The target is Mini-circle protein from Actinomycetes.

Target sequence: MSTMTNTGTDTREKEVLLSALEGTRRHVLTALEGLTDEQLRQPKLPSGWHALGLVQHLTLSDERYWFRCVMGGESTDYFPEGPNAEWQVDPEEPAADVIRRYQEECRRSDELIAATSLDAPPKAPDPTWAEWNMSYPDLRSVIMHVITETAAHAGHMDATRELIDGHQWVVL

Starting nanobody binder, numbered sequentially along its chain: EVQLVESGGGLVQPGRSLTLSCAASGFTVSRFLVGWYRQAPGKQRELVAAIVYGELNYADSVKGRFTISRDNAKNSIYLQMNSLRPEDTALYYCAARRRPLEELYWGQGTQVTVSS

A model of the two together, with the target as the first chain:
């Protein structure tokens, strides 16, 4: 018997979740379109981050961490050393490469999601989650967390874009 | 260099209030998971309050009496402790972590003693 016989309902729910995740990722990237490398590196808030750093943060702390590490069991040794280091982009690295790595990580996330039951538990749960009132019992909950984080950061990107050149995402 | 420095501990009578402060340097508190732990004599360290992705979390033993807060302008974390009880006697530590699964950064602690 093929393992595909049990994916019908799971497949529909996955389609909805993936559509939402893809929509938030697309929002982040669309908010950056047309900006120069210099503009992408320009801090606009007192907290000091810039748009390109936010993309790198999403790559390392949201896409790779939650899918390849938490769900997949891979090591977290890829994080740069030091506080806030994932927000700091190498000045010699072209913006296009930072954006390309985000897109590549998103593709890897989608592959893991396609191959994994929504009910599957993390391979590498943090044993202190319950102490901090955090709960990520399965892939479904991890996907929802990444959607929530990416959507919030898409809003941060919208505000940053408006401060850079006045372009607005929301036009009610 | 990351540092966390607690202050505000002391000896207080039961039923009274005390505010603990934690000054952070070397990182931005709004970008970290932050909390307060305590360790009573002969007991394991326990988390009493935390700010996690913007949500406030408390141990059952302190709910309704303790309040955690954050002041981003001062890069500081606070623990307001009301209606103190003798069982709240402990060394209180400020703690922060960049993300889940990472080791915590710790302060040196500030002693709170609740006694008649």
């Amino acid at each position: 018997m093929s393992t595909m016989t049990n994916t019908g309902t799971d497949t529909r729910e996955k389609e909805v979740l993936l559509s939402a995740l893809e929509g938030t990722r697309r929002h982040v990237l669309t908010a950056l379109e047309g900006l120069t490398d210099e503009q992408l590196r320009q801090p606009k808030l007192p907290s000091g981050w810039h748009a390109l750093g936010l993309v790198q943060h999403l790559t390392l702390s949201d896409e790779r961490y939650w899918f390849r590490c938490v769900m997949g069991g891979e090591s977290t040794d890829y994080f740069p050393e030091g506080p806030n280091a994932e927000w700091q982009v190498d000045p010699e690295e072209p913006a296009a490469d930072v954006i390309r790595r985000y897109q590549e990580e998103c593709r890897r996330s989608d592959e893991l999601i396609a191959a994994t039951s929504l009910d599957a538990p993390p391979k590498a749960p943090d044993p202190t989650w319950a102490e901090w009132n955090m709960s990520y019992p399965d892939l479904r909950s991890v996907i929802m967390h990444v959607i929530t984080e990416t959507a919030a950061h898409a809003g941060h990107m919208d505000a940053t874009r408006e401060l850079i050149d006045g372009h607005q995402w929301v036009v009610l | 260099e990351v540092q966390l420095v607690e202050s505000g501990g002391g000896l207080v009578q039961p039923g009274r209030s005390l505010t603990l402060s934690c000054a952070a340097s070397g990182f931005t508190v709004s970008r970290f998971l932050v909390g307060w732990y305590r360790q009573a004599p002969g007991k394991q360290r326990e988390l009493v309050a935390a700010i996690v992705y913007g949500e406030l979390n408390y141990a059952d033993s302190v709910k309704g009496r303790f309040t955690i807060s954050r002041d981003n302008a001062k890069n500081s974390i606070y623990l307001q402790m009301n209606s103190l009880r003798p069982e709240d006697t402990a060394l209180y530590y400020c703690a922060a972590r960049r993300r889940p699964l990472e080791e915590l950064y710790w302060g040196q602690g500030t002693q709170v003693t609740v006694s008649s």

All structures and binding outcomes here are computed predictions, not measurements.

## Variant 1

Problem: Binder Ala50 in CDR2 rests against target Trp132. Would p.Ala50Tyr be a step backward from the parent, the starting design?

Solution: Yes, predicted binding worsens, and the parent stays. No reliable pose emerges, but tyrosine may be too bulky beside that tryptophan.

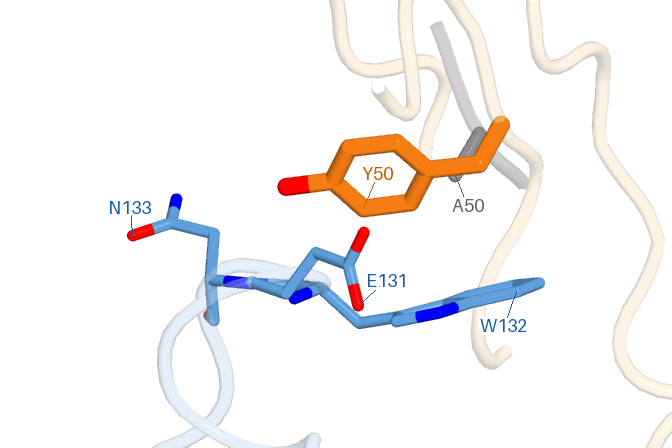
The p.Ala50Tyr change, old side chain gray and new orange, with target Glu131, Trp132 and Asn133 in blue. Only one of the repeated predictions is pictured each time, with dashes for its possible hydrogen bonds; the text follows the consensus of the predictions, so the two can differ.

## Variant 2

Problem: Binder Arg31 in CDR1 hydrogen-bonds to the target's Ser47 backbone and touches its Trp49. Summarise the binding consequence of p.Arg31Ser.

Solution: Reduced binding is predicted, so the change is dropped. The variant's placement is uncertain; serine is probably too short to replace arginine's packing.

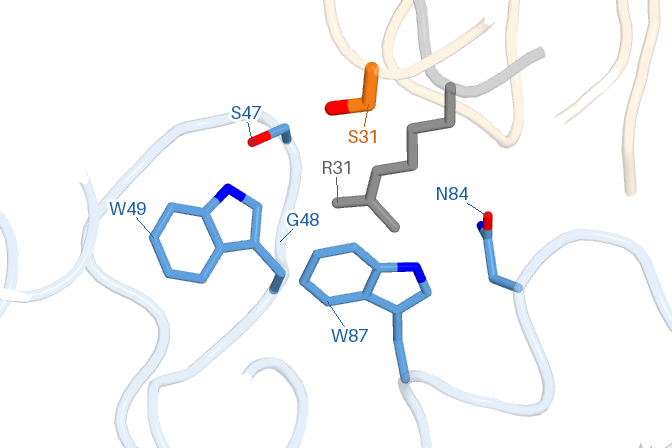
The p.Arg31Ser change with target Ser47, Trp49 and Trp87.

## Variant 3

Problem: What is the expected effect of p.Arg31Lys, replacing the same arginine beside target Ser47 and Trp49?

Solution: Essentially none, and the parent stays. Lysine only grazes target Ser47, Trp49 and Asn84, while contacts elsewhere shift. Arginine's hydrogen bond therefore seems dispensable.

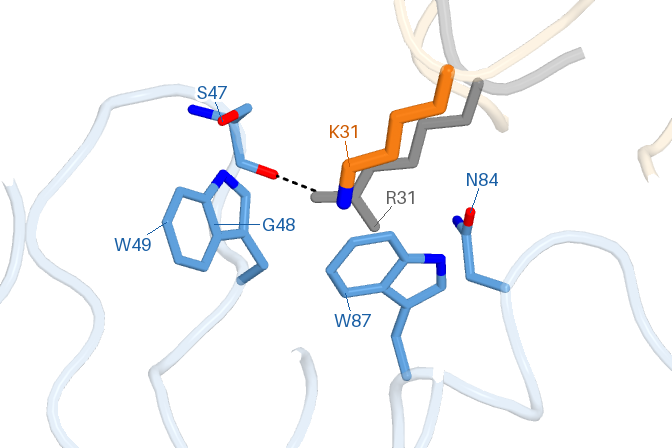
The p.Arg31Lys change with target Ser47, Trp49 and Asn84.

## Variant 4

Problem: Binder Arg99 in CDR3 lies against target Phe79 and forms a salt bridge with target Glu86. Would p.Arg99His be a step backward?

Solution: Yes, predicted binding worsens greatly, and the parent stays. No dependable pose results. Histidine, shorter and mostly neutral, probably gives up the salt bridge without compensation.

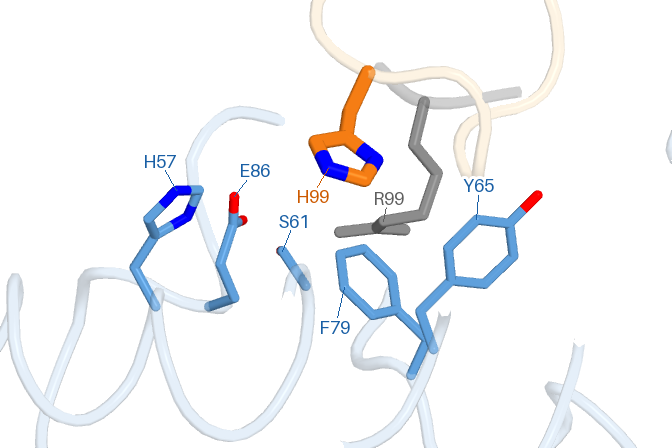
The p.Arg99His change with target Phe79 and Glu86.

## Variant 5

Problem: Binder Arg31 meets target Ser47 and Trp49, while Tyr53 in CDR2 touches target Met134, His145 and Glu149. Summarise the binding consequence of p.Arg31Ile/p.Tyr53Phe.

Solution: Predicted binding is about the same, and neither change is kept. Ile31 contacts target Asn84 and Trp87, Phe53 contacts target Trp66, Met134 and His145, and binder Thr28 gains hydrogen bonding to target Asn84. New contacts may offset the lost ones.

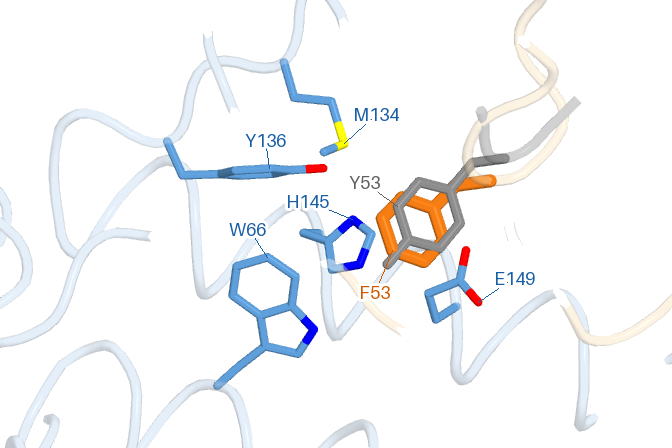
The p.Tyr53Phe change with target Trp66, Met134 and His145.

## Variant 6

Problem: Binder Val52 in CDR2 sits against target Trp132 and Met134. In short, what is the expected effect of p.Val52Met?

Solution: It is expected to diminish binding, so valine stays. The variant cannot be placed reliably; a long, flexible side chain may fit here less well than a compact one.

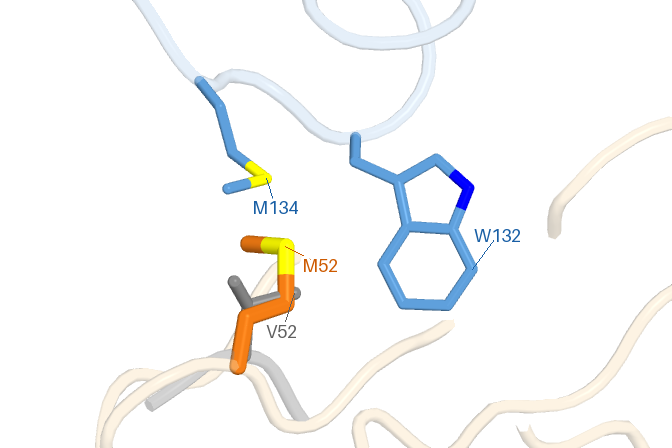
The p.Val52Met change with target Trp132 and Met134.

## Variant 7

Problem: Binder Arg99 still engages target Phe79 and Glu86. Would p.Arg99Tyr be a step backward?

Solution: No, it is a predicted step forward, and this variant becomes the parent. Tyrosine occupies a different site, packing against target His57 and Glu149 and hydrogen-bonding to target Asp62, Trp66 and His145. A rigid ring tipped with a hydroxyl plausibly suits this partly aromatic, partly polar pocket.

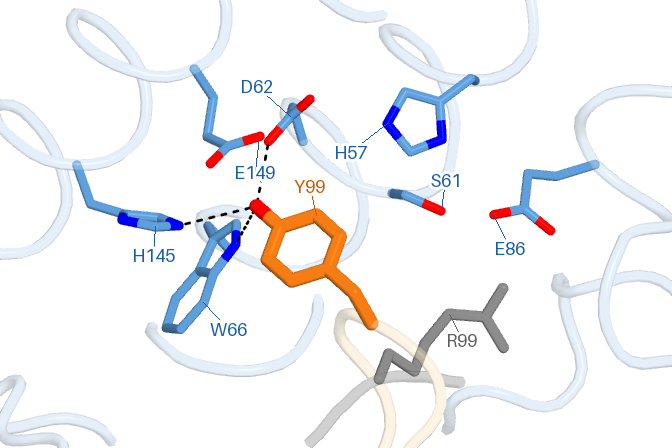
The p.Arg99Tyr change with target His57, Asp62, Trp66, His145 and Glu149.

## Variant 8

Problem: Binder Gly35 in CDR1 lightly brushes target Trp132, and Tyr105 in CDR3 leans on target Pro83. Summarise the binding consequence of p.Gly35Tyr/p.Tyr105Arg.

Solution: Greatly reduced binding is predicted, and both changes are dropped. No trustworthy pose emerges. Crowding at position 35 or lost ring packing at 105 could be responsible, but the effects cannot be separated.

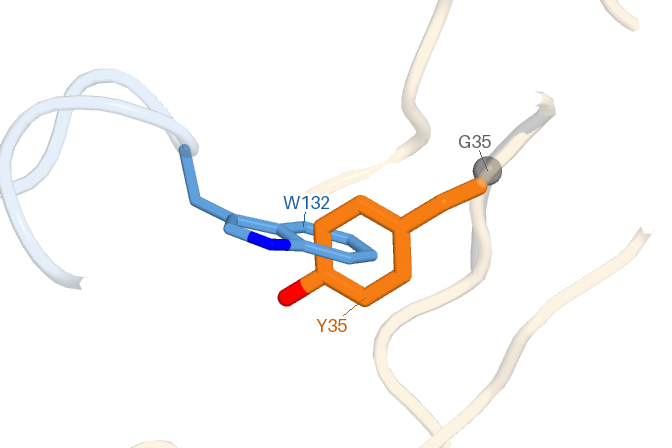
The p.Gly35Tyr change, laid onto the parent's pose, with target Trp132.

## Variant 9

Problem: Binder Phe27 in CDR1 touches target Pro83, and binder Tyr99 hydrogen-bonds to target Asp62, Trp66 and His145. What is the expected effect of p.Phe27Arg/p.Tyr99Leu?

Solution: It is expected to diminish binding sharply, so the parent stays. The binding geometry is unresolved. Leucine cannot supply tyrosine's hydrogen bonds, though losing the ring at position 27 may also matter.

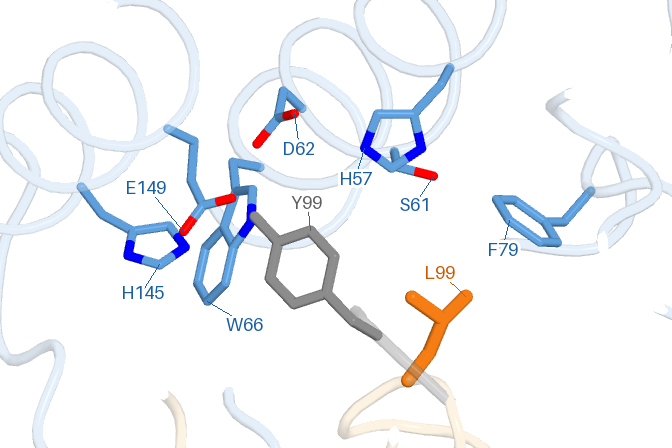
The p.Tyr99Leu change with target Asp62, Trp66 and His145.

## Variant 10

Problem: Binder Tyr99 also packs against target His57 and Glu149. Would p.Tyr99Gly be a step backward?

Solution: Yes, predicted binding worsens greatly, and tyrosine stays. There is no reliable pose, but removing the side chain presumably empties the pocket and loosens CDR3.

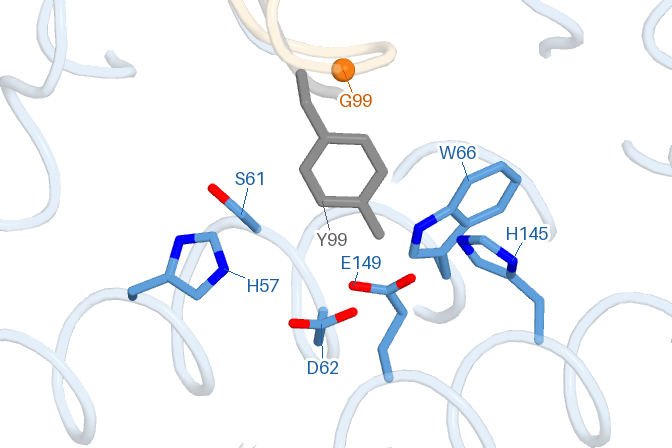
The p.Tyr99Gly change with target His57, Asp62 and Glu149.

## Variant 11

Problem: Binder Thr28 in CDR1 and Leu104 in CDR3 make only glancing contact with target Asn84 and Trp132, respectively. Summarise the binding consequence of p.Thr28Val/p.Leu104Tyr.

Solution: Enhanced binding is predicted, and both changes enter the parent. Val28 makes no stable contact, whereas Tyr104 both packs against and hydrogen-bonds to target Trp132. Binder Arg31 and Glu103 gain hydrogen bonds, while Tyr99 loses its contacts with target His57 and Asp62. Tyr104 offers a plausible explanation, but neither change is tested alone.

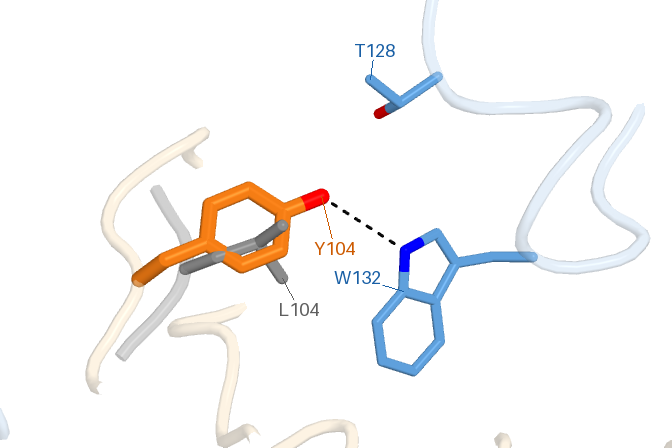
The p.Leu104Tyr change with target Thr128 and Trp132.

## Variant 12

Problem: Binder Gly26 in CDR1 skims target Pro83 and Asn84, and Pro100 in CDR3 rests on target Ser61 and Tyr65. Briefly, what is the expected effect of p.Gly26Asp/p.Pro100Val?

Solution: No appreciable effect is expected, and the parent stays. Asp26 hardly reaches target Asn84. Val100 keeps proline's packing and adds a backbone hydrogen bond to target Tyr65, perhaps offset by losses elsewhere, including the hydrogen bond between binder Tyr37 and target Trp132.

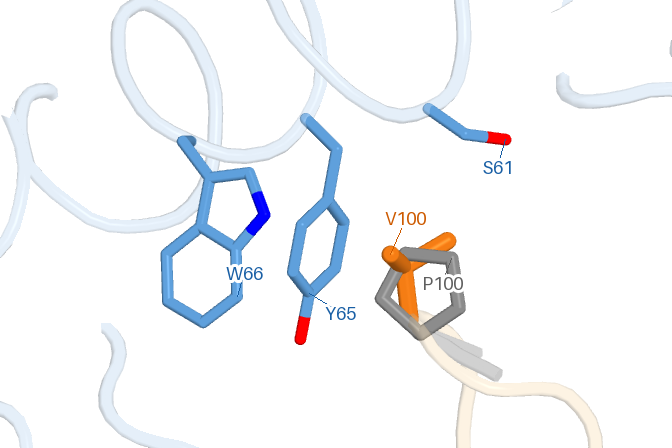
The p.Pro100Val change with target Ser61, Tyr65 and Trp66.

## Variant 13

Problem: In the current parent, Tyr99 touches target Trp66 and Met134 and hydrogen-bonds to target Tyr136 and His145. Would p.Tyr99Arg be a step backward?

Solution: Yes, predicted binding worsens, so tyrosine stays. Arginine forms a salt bridge, this time with target Glu149, but charge pairing apparently cannot replace the ring's packing and the hydroxyl's bonds.

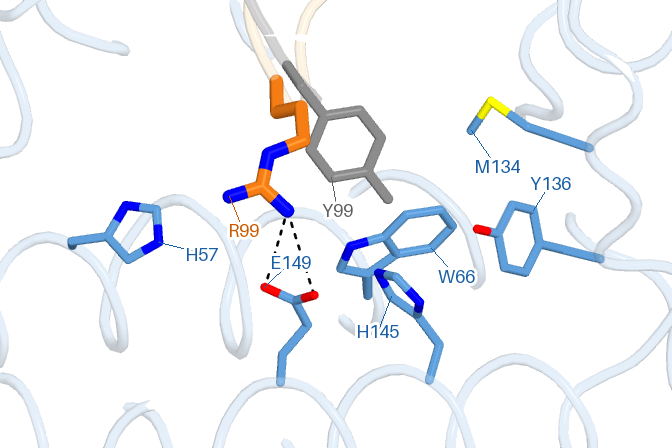
The p.Tyr99Arg change with target Trp66, Tyr136, His145 and Glu149.

## Variant 14

Problem: Binder Glu102 in CDR3 lies near target Asp126, which is also negatively charged. Summarise the binding consequence of p.Glu102Pro.

Solution: Enhanced binding is predicted, and the variant becomes the parent. Proline packs against target Asp126, binder Tyr99 gains contact with target His57 and Ser61, and binder Arg98 with target Phe79. Relief of charge repulsion is a likely reason, and proline may also stiffen the loop.

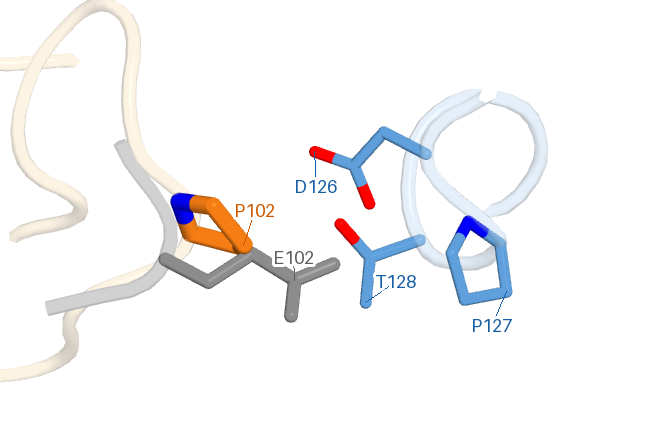
The p.Glu102Pro change with target Asp126, Pro127 and Thr128.

## Variant 15

Problem: Binder Leu33 in CDR1 touches target Trp132 and Met134, and Leu101 in CDR3 touches target Thr76 and Phe79. What is the expected effect of p.Leu33Asp/p.Leu101Ile?

Solution: It is expected to diminish binding, and the parent stays. Asp33 retains target Trp132 but loses Met134, while Ile101 keeps leucine's partners and adds target Tyr65. Placing a charge on a hydrophobic patch may be costly, as may binder Glu103 approaching target Glu81, but neither change can be blamed alone.

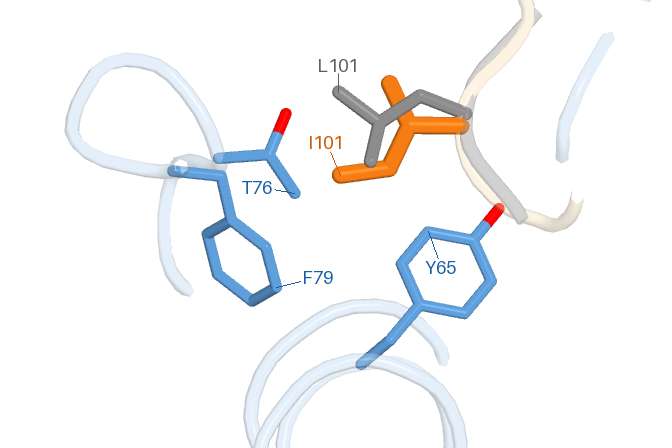
The p.Leu101Ile change with target Tyr65, Thr76 and Phe79.

## What the target favors

The best design is variant 14, carrying p.Thr28Val/p.Arg99Tyr/p.Glu102Pro/p.Leu104Tyr. Its predicted binding is far better than the starting design's, with moderate confidence in the modelled interface.

Final sequence: EVQLVESGGGLVQPGRSLTLSCAASGFVVSRFLVGWYRQAPGKQRELVAAIVYGELNYADSVKGRFTISRDNAKNSIYLQMNSLRPEDTALYYCAARRYPLPEYYWGQGTQVTVSS

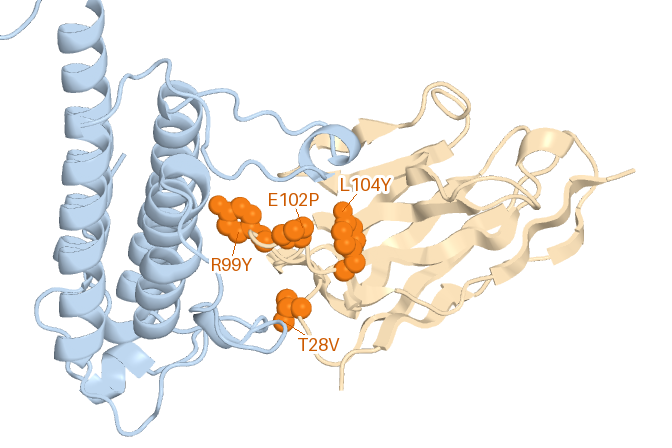
The final complex, target pale blue and binder pale orange, with side chains that differ from the start as orange spheres.

The predictions favor tyrosine at binder position 99, where it reaches target Asp62, Trp66 and His145, although its exact partners vary between models. They also favor proline over glutamate at 102, beside target Asp126.

Around target Trp132 and Met134, the favored surface is hydrophobic or aromatic: binder Leu33, framework Tyr37 and Leu47, compact Ala50 and Val52, and Tyr104, tested only together with Val28. Binder Phe27, Phe32 and Tyr105 set their rings against target Pro83. Position 31 seems to need some bulk more than a particular hydrogen bond.

The predictions argue against replacing binder Tyr99, putting bulkier side chains at 50 or 52, or shrinking 31 to serine. Less certainly, because the evidence comes from paired changes, they disfavor charges at 27, 33 and 105 and a large ring at 35.